Side-chain replacements in a nanobody designed against GEO02512p1

The target was GEO02512p1, from the melanogaster group, with the sequence: MANQSKTIWLLSSNLPKLRCHVRTDQPLAALLRQKYAQAFGVATESLILAFDGEKIQEEDTFDSLAMEDNDIVDVVEEC

The starting nanobody, numbered sequentially and not by an antibody scheme, was: EVQLVESGGGLVQAGGSLRLSCAASGFTFGNYDDYWYRQAPGKQRVVVASISSGGSTWYSNSVKGRFTISRDNAKNTVYLQMNSLKPEDTAVYYCARLVDEDDDVVFHWGQGTQVTVSS

Co-folded model of the target and the binder:
Amino acid sequence: MANQSKTIWLLSSNLPKLRCHVRTDQPLAALLRQKYAQAFGVATESLILAFDGEKIQEEDTFDSLAMEDNDIVDVVEEC
Amino acid sequence: EVQLVESGGGLVQAGGSLRLSCAASGFTFGNYDDYWYRQAPGKQRVVVASISSGGSTWYSNSVKGRFTISRDNAKNTVYLQMNSLKPEDTAVYYCARLVDEDDDVVFHWGQGTQVTVSS
């Protein structure tokens, strides 16, 4: 049984939402920051990611957060 | 081979309007997330508008209320209606289409179309 890939959306207040195709058993945080930076030219180190109002930790996966296909991850730039 | 071709750019006076088109070809059948970027002289390319596969739209603050993105799925064409143009809108405009990848964000880009707004 191969690991599944799912769609999630990165949403921020000042940039368009970004569709991301992710594997369900892999850590999200570094990958999502890199995808967002590649798409919009922002600094990866300044990005905070949240799901359901909770900061995503470096070890969190789609599965560990109990996400569903097309769930939304909030992106916030750190001051 | 996949291809995006922009057209409709040109020289226009401030306050005028232009409609850009982006014709997509060679892509597999389906709905895509499509974007308009622009690059002003000496500046980085920035996103100004997007339309998702589901039809939701987004605009940067610099163009909101003046620009409208739309898509005609039958023609596989994305449009940017630009009204109330300002000299600050002068740029090469690029359409881009996101194709989902497991590990990467992959944008396919057009070659761009020049828009010049005279004062």

All structures and binding effects described here came from computation, not from measurement.

The first mutant carried Asp33Leu in CDR1, where the aspartate had lain against target Arg19 and formed a salt bridge with it. With this replacement, predicted binding weakened sharply. No reliable bound arrangement emerged, probably because leucine, although similar in size, could not pair with the arginine's positive charge. The starting design remained the parent sequence.

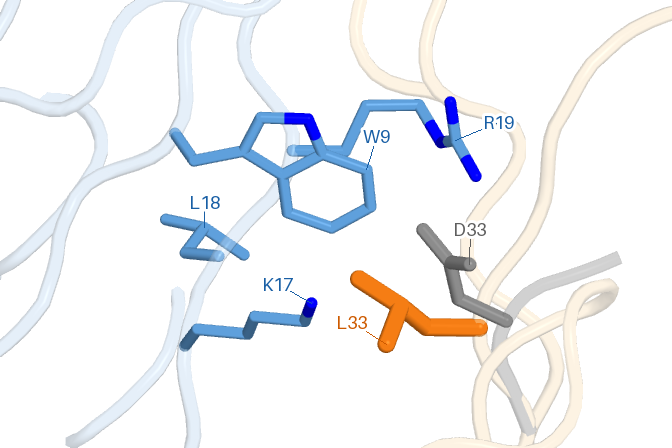
Binder Asp33Leu is overlaid on the parent's pose near target Trp9, Lys17, Leu18 and Arg19, with the old side chain gray, the new one orange and target residues blue. Throughout, dashed lines are the polar contacts of just the one model drawn; a bond that most other predictions lack is treated as absent in the text.

Asn31Trp replaced a CDR1 asparagine that had made no consistent contact with the target. The modelling pointed to a probable gain in affinity, and this mutant became the parent sequence. The tryptophan rested against target Arg19, plausibly because a broad aromatic face suits the flat, charged end of arginine. CDR3 also adjusted, losing hydrogen bonds to target Ser5 and Lys35, while binder Asp103 and Asp104 gained salt bridges to target Arg23 and Lys35, respectively.

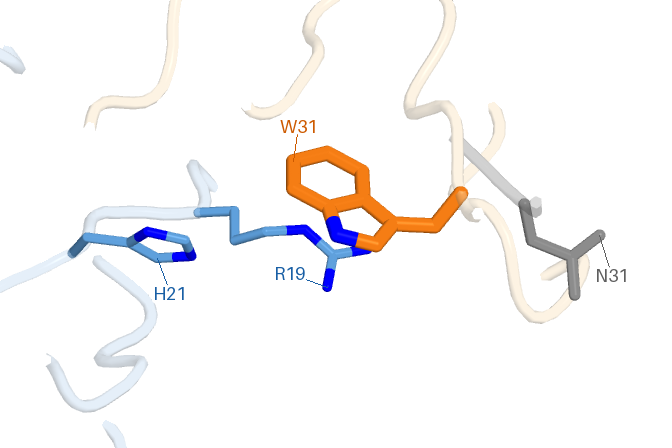
Binder Asn31Trp is shown with target Arg19 and His21.

In CDR2, Ser50Arg changed a serine that had only grazed target Pro16. Introducing it was expected to make binding much weaker. The complex could no longer be modelled with confidence. A long, positive side chain may have been crowded here, or repelled by target Lys17 and Arg19.

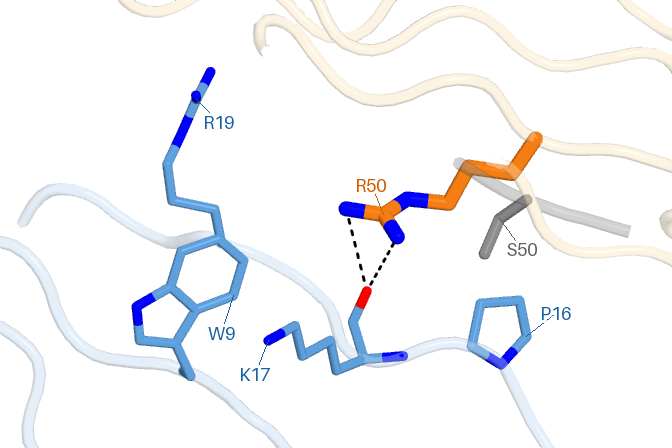
Binder Ser50Arg is shown with target Trp9, Pro16, Lys17 and Arg19.

Trp31Ile exchanged the CDR1 tryptophan lying against target Arg19 for a smaller, branched side chain. The computed effect was that binding went down. Isoleucine scarcely reached the arginine, and a new hydrogen bond from binder Asp100 to target His21 did not compensate. Hydrophobicity alone therefore seemed insufficient at this position, which probably benefited from the reach and flatness of the ring.

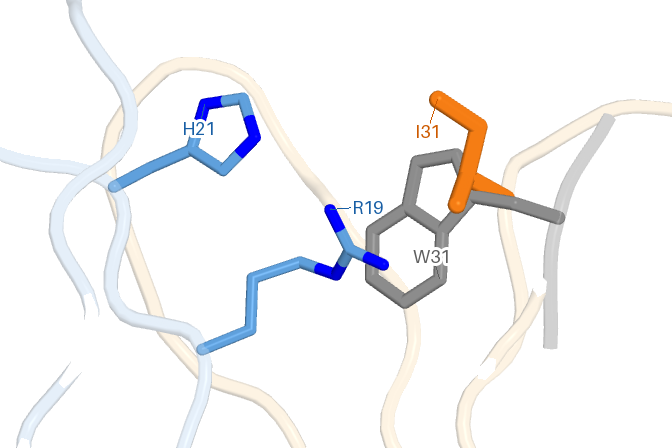
Binder Trp31Ile is shown with target Arg19 and His21.

A double mutant in CDR1 combined Phe29Ser, at a position without persistent target contact, and Trp31Asn, at the ring resting on target Arg19. With both replacements, predicted binding weakened. Binder Ser29 made no steady contact either, Asn31 only brushed the arginine, and Asp104 lost its salt bridge to target Lys35. The earlier comparison of asparagine and tryptophan suggested that the reversion could account for the decline, although the effect of Phe29Ser was not separated.

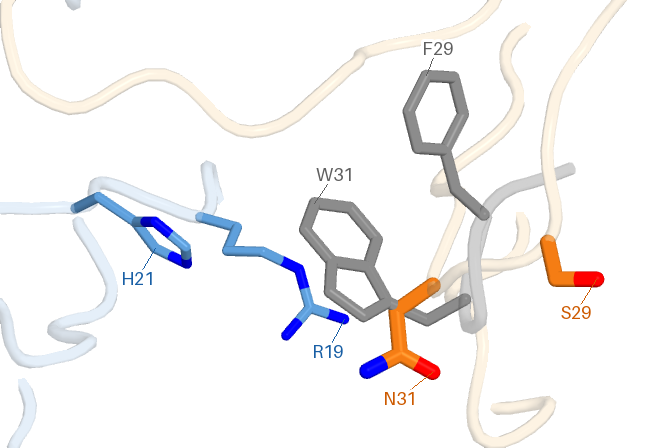
Binder Trp31Asn and Phe29Ser are shown with target Arg19 and His21.

Tyr35Met altered a CDR1 tyrosine that had pressed against target Pro16 and hydrogen-bonded to the backbone of target Lys17. The prediction was a probable loss in affinity. Methionine contacted target Phe40 instead, and the nanobody shifted on the target. Contacts appeared with target Trp9, Cys20 and Ala39, but the salt bridges made by binder Asp33 and Asp104 were lost. The tyrosine's ring and hydrogen bond had probably helped hold those charged pairs in register.

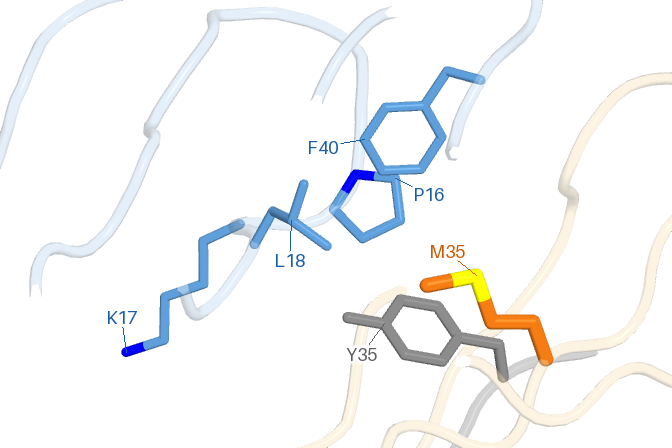
Binder Tyr35Met is shown with target Pro16, Lys17, Leu18 and Phe40.

The CDR2 replacement Trp58Asn involved a tryptophan that had covered Leu15 and Pro16 in a target loop. Adding it to the binder was predicted to make binding far weaker. No well-defined complex was obtained, likely because a small polar amide could not supply the broad nonpolar surface against which this loop had sat.

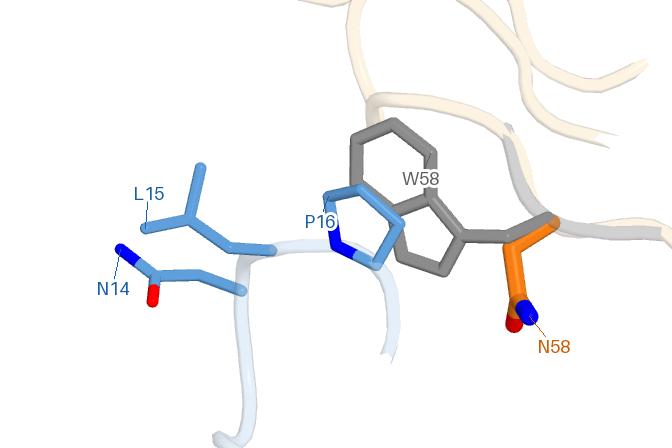
Binder Trp58Asn is overlaid on the parent's pose near target Asn14, Leu15 and Pro16.

Val105Pro changed a CDR3 valine in contact with Cys20 and His21 on a target strand. In the calculations, binding went up, and the replacement joined Trp31 in the parent sequence. Proline kept the valine's partners, while binder Tyr35 gained contact with target Phe40 and binder Asp103 traded its salt bridge with target Arg23 for a hydrogen bond to target His21. Binder Ser53 and Asp100 loosened their hold on target Arg19 and His21, respectively. Because proline restricts the backbone, it may have steadied CDR3 in a suitable shape.

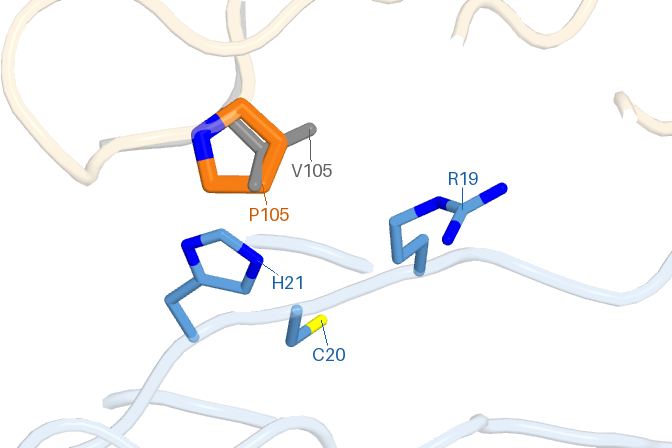
Binder Val105Pro is shown with target Arg19, Cys20 and His21.

Further along CDR3, Phe107Glu replaced a ring that had lain against target Leu18 and Ala39. The modelling indicated a probable large loss in affinity. It gave no dependable placement of the nanobody, consistent with the cost of removing a hydrophobic contact and setting a charge against nonpolar side chains.

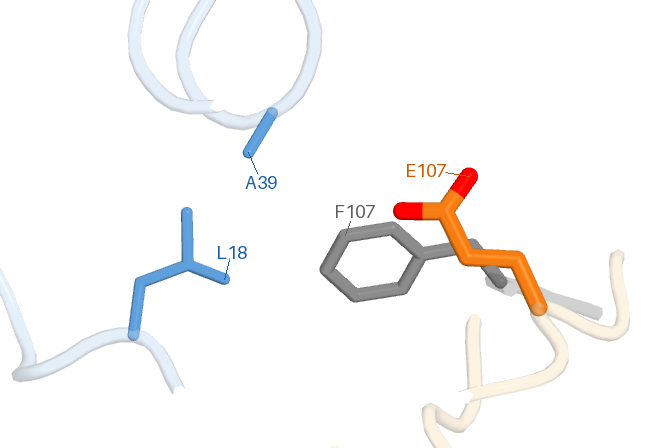
Binder Phe107Glu is shown with target Leu18 and Ala39.

Asp103Asn substituted a neutral amide for the CDR3 carboxylate at a position hydrogen-bonded to target Ser5 and His21. This change was expected to make binding weaker. Asparagine made only marginal contact with either partner, and binder Leu98 drew back from target Arg19, although binder Ser50 and Asp100 gained some packing. Since the two side chains are nearly the same shape, the charge or the stronger hydrogen-bond acceptance of aspartate probably mattered.

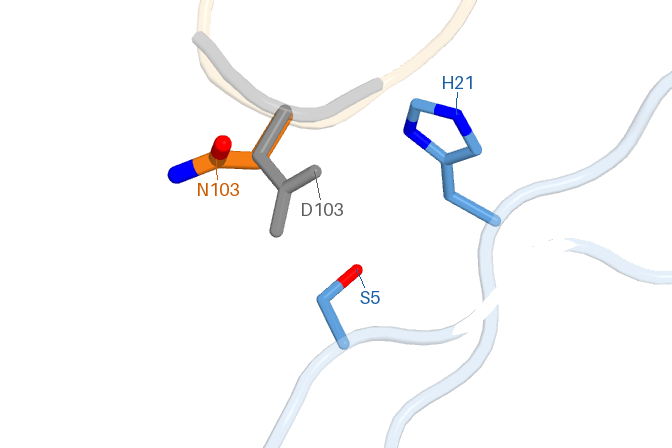
Binder Asp103Asn is shown with target Ser5 and His21.

Ser52Tyr in CDR2 and Asp100Pro in CDR3 were introduced together, at positions that had lightly touched target Lys17 and His21, respectively. With the pair, predicted binding improved, and both entered the parent sequence. Binder Tyr52 lay against target Trp9 and Lys17 and hydrogen-bonded to the lysine's backbone, whereas binder Pro100 still only skimmed target His21. The binder's framework Tyr37 also gained contact with target Phe40. The tyrosine may have filled unused space and the proline may have stiffened CDR3, but neither was tested alone, so the gain belonged to the pair.

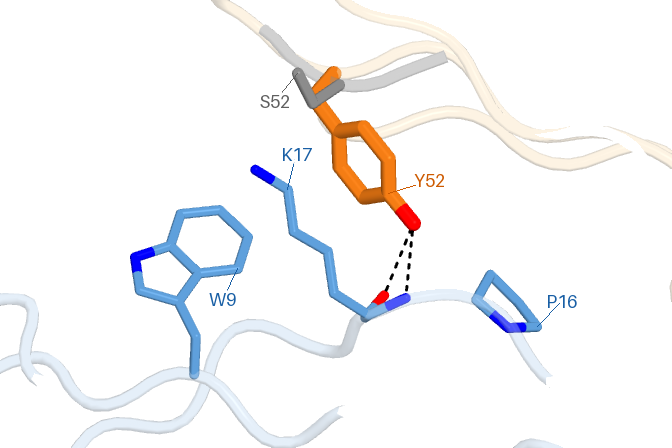
Binder Ser52Tyr is shown with target Trp9, Pro16 and Lys17.

Another double mutant combined Tyr35Leu in CDR1 with Leu98Phe in CDR3. The tyrosine had contacted target Pro16 and Phe40 and hydrogen-bonded to the target's Lys17 backbone, while the leucine had grazed target Leu18 and Arg19. The computed result was that binding fell steeply. No convincing bound structure was found. Loss of the tyrosine was a plausible cause, given the behavior of Tyr35Met, but crowding by the new phenylalanine could also have contributed.

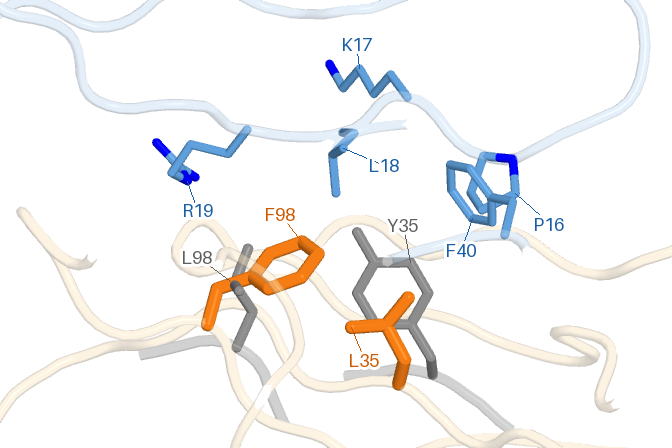
Binder Tyr35Leu and Leu98Phe are shown with target Pro16, Lys17, Leu18, Arg19 and Phe40.

Phe107Leu placed an aliphatic side chain where the CDR3 ring had met target Leu18 and Ala39. With leucine there, modelled binding weakened. Of these contacts only that with the alanine survived, and binder Asp103 lost its backbone hydrogen bond to target His21. The decline was milder than with glutamate, suggesting that nonpolar character preserved part of the interaction but the larger ring was needed to span the patch.

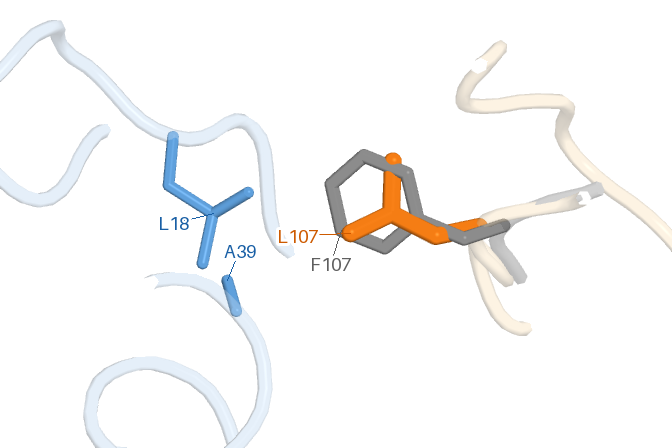
Binder Phe107Leu is shown with target Leu18 and Ala39.

Asp33Gln put a neutral, polar side chain at the CDR1 position that had formed a salt bridge with target Arg19. The prediction was a probable large drop in affinity. The nanobody could not be placed reliably, which suggested that the capacity to hydrogen-bond was no substitute for the short, charged aspartate.

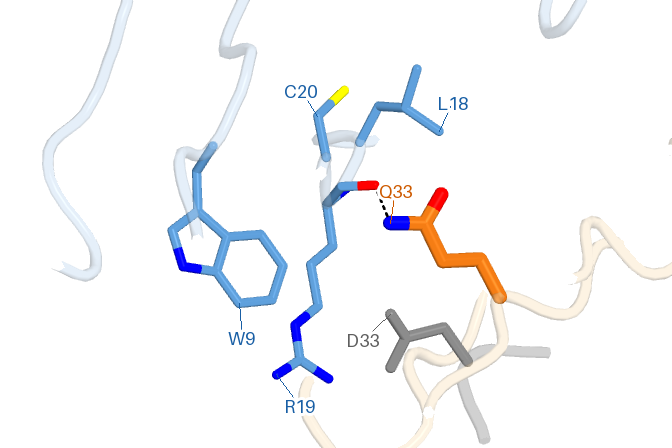
Binder Asp33Gln is shown with target Trp9, Leu18, Arg19 and Cys20.

Asp33Tyr exchanged the same partner of target Arg19 for an aromatic residue. Adding it was expected to make binding much weaker. Again no trustworthy complex emerged, even though aromatic rings can stack on arginine. Aliphatic, amide and aromatic replacements had now fared alike, and the missing negative charge was their simplest shared explanation.

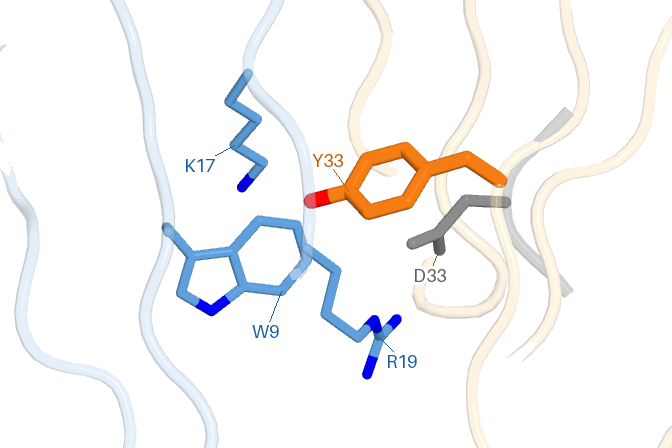
Binder Asp33Tyr is overlaid on the parent's pose near target Trp9, Lys17 and Arg19.

In CDR3, Pro100Phe replaced a proline that had made only slight contact with target His21. The predicted consequence was that binding went down. Phenylalanine lay across target Arg19, Cys20 and His21, but binder Trp31 lost its packing against the arginine, binder Tyr37 lost contact with target Phe40, and binder Asp103 lost its backbone hydrogen bond to the histidine. The new ring may have competed with the tryptophan, displacing interactions worth more than those it added.

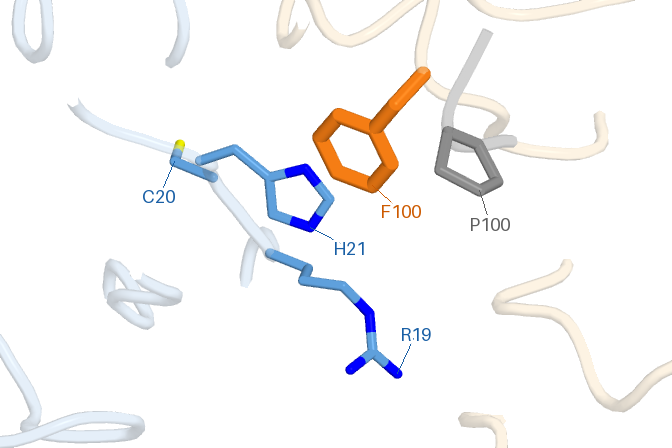
Binder Pro100Phe is shown with target Arg19, Cys20 and His21.

Ser53Asp introduced a negative charge in CDR2, where the serine had just brushed target Arg19. With this replacement, predicted binding held about steady, and the parent sequence was retained. Aspartate likewise made only glancing contact and formed no salt bridge, perhaps because the arginine was already paired with binder Asp33.

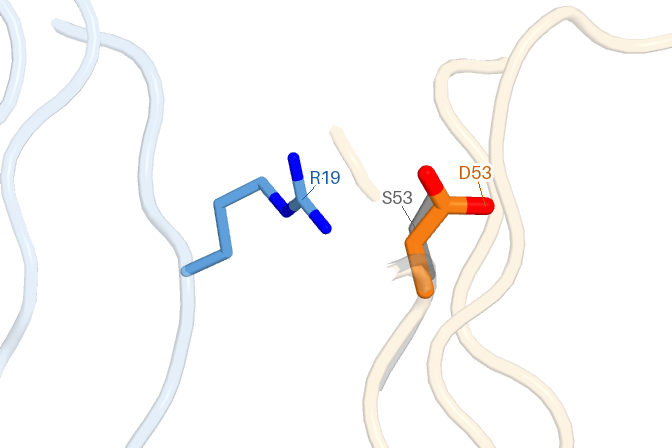
Binder Ser53Asp is shown with target Arg19.

The best design carried Asn31Trp, Ser52Tyr, Asp100Pro and Val105Pro, had a confidently modelled interface, and was predicted to bind far better than the starting nanobody. Its sequence was: EVQLVESGGGLVQAGGSLRLSCAASGFTFGWYDDYWYRQAPGKQRVVVASIYSGGSTWYSNSVKGRFTISRDNAKNTVYLQMNSLKPEDTAVYYCARLVPEDDDPVFHWGQGTQVTVSS

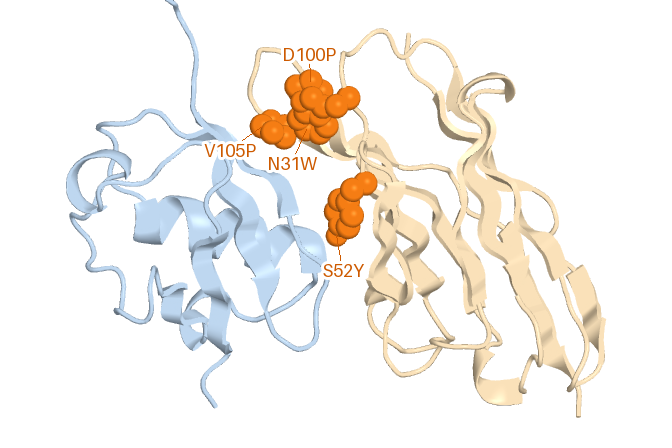
The whole final complex is shown with the target pale blue, the binder pale orange and the side chains that differ from the start as orange spheres.

Overall, the predictions favored a binder that met target Arg19 with both a negative charge, from Asp33, and a large aromatic face, from Trp31. They also favored aromatic residues over the target's nonpolar surface: binder Trp58 on Leu15 and Pro16, binder Tyr35 on Pro16 and Phe40 with a hydrogen bond to the Lys17 backbone, and binder Phe107 across Leu18 and Ala39. The binder's framework Tyr37 and Val47 contacted the same surface but were not varied. Near target Ser5 and His21, the preferred CDR3 residues were aspartate at 103 and proline at 105, with the unvaried Asp104 pairing with target Lys35. Binder Tyr52, against target Trp9 and Lys17, was favored in combination with Pro100.

The predictions argued against neutralizing binder Asp33 or Asp103, exchanging the rings at 31, 35, 58 or 107 for smaller or charged side chains, and placing arginine at 50 or phenylalanine at 100. An extra negative charge at 53 brought no predicted benefit.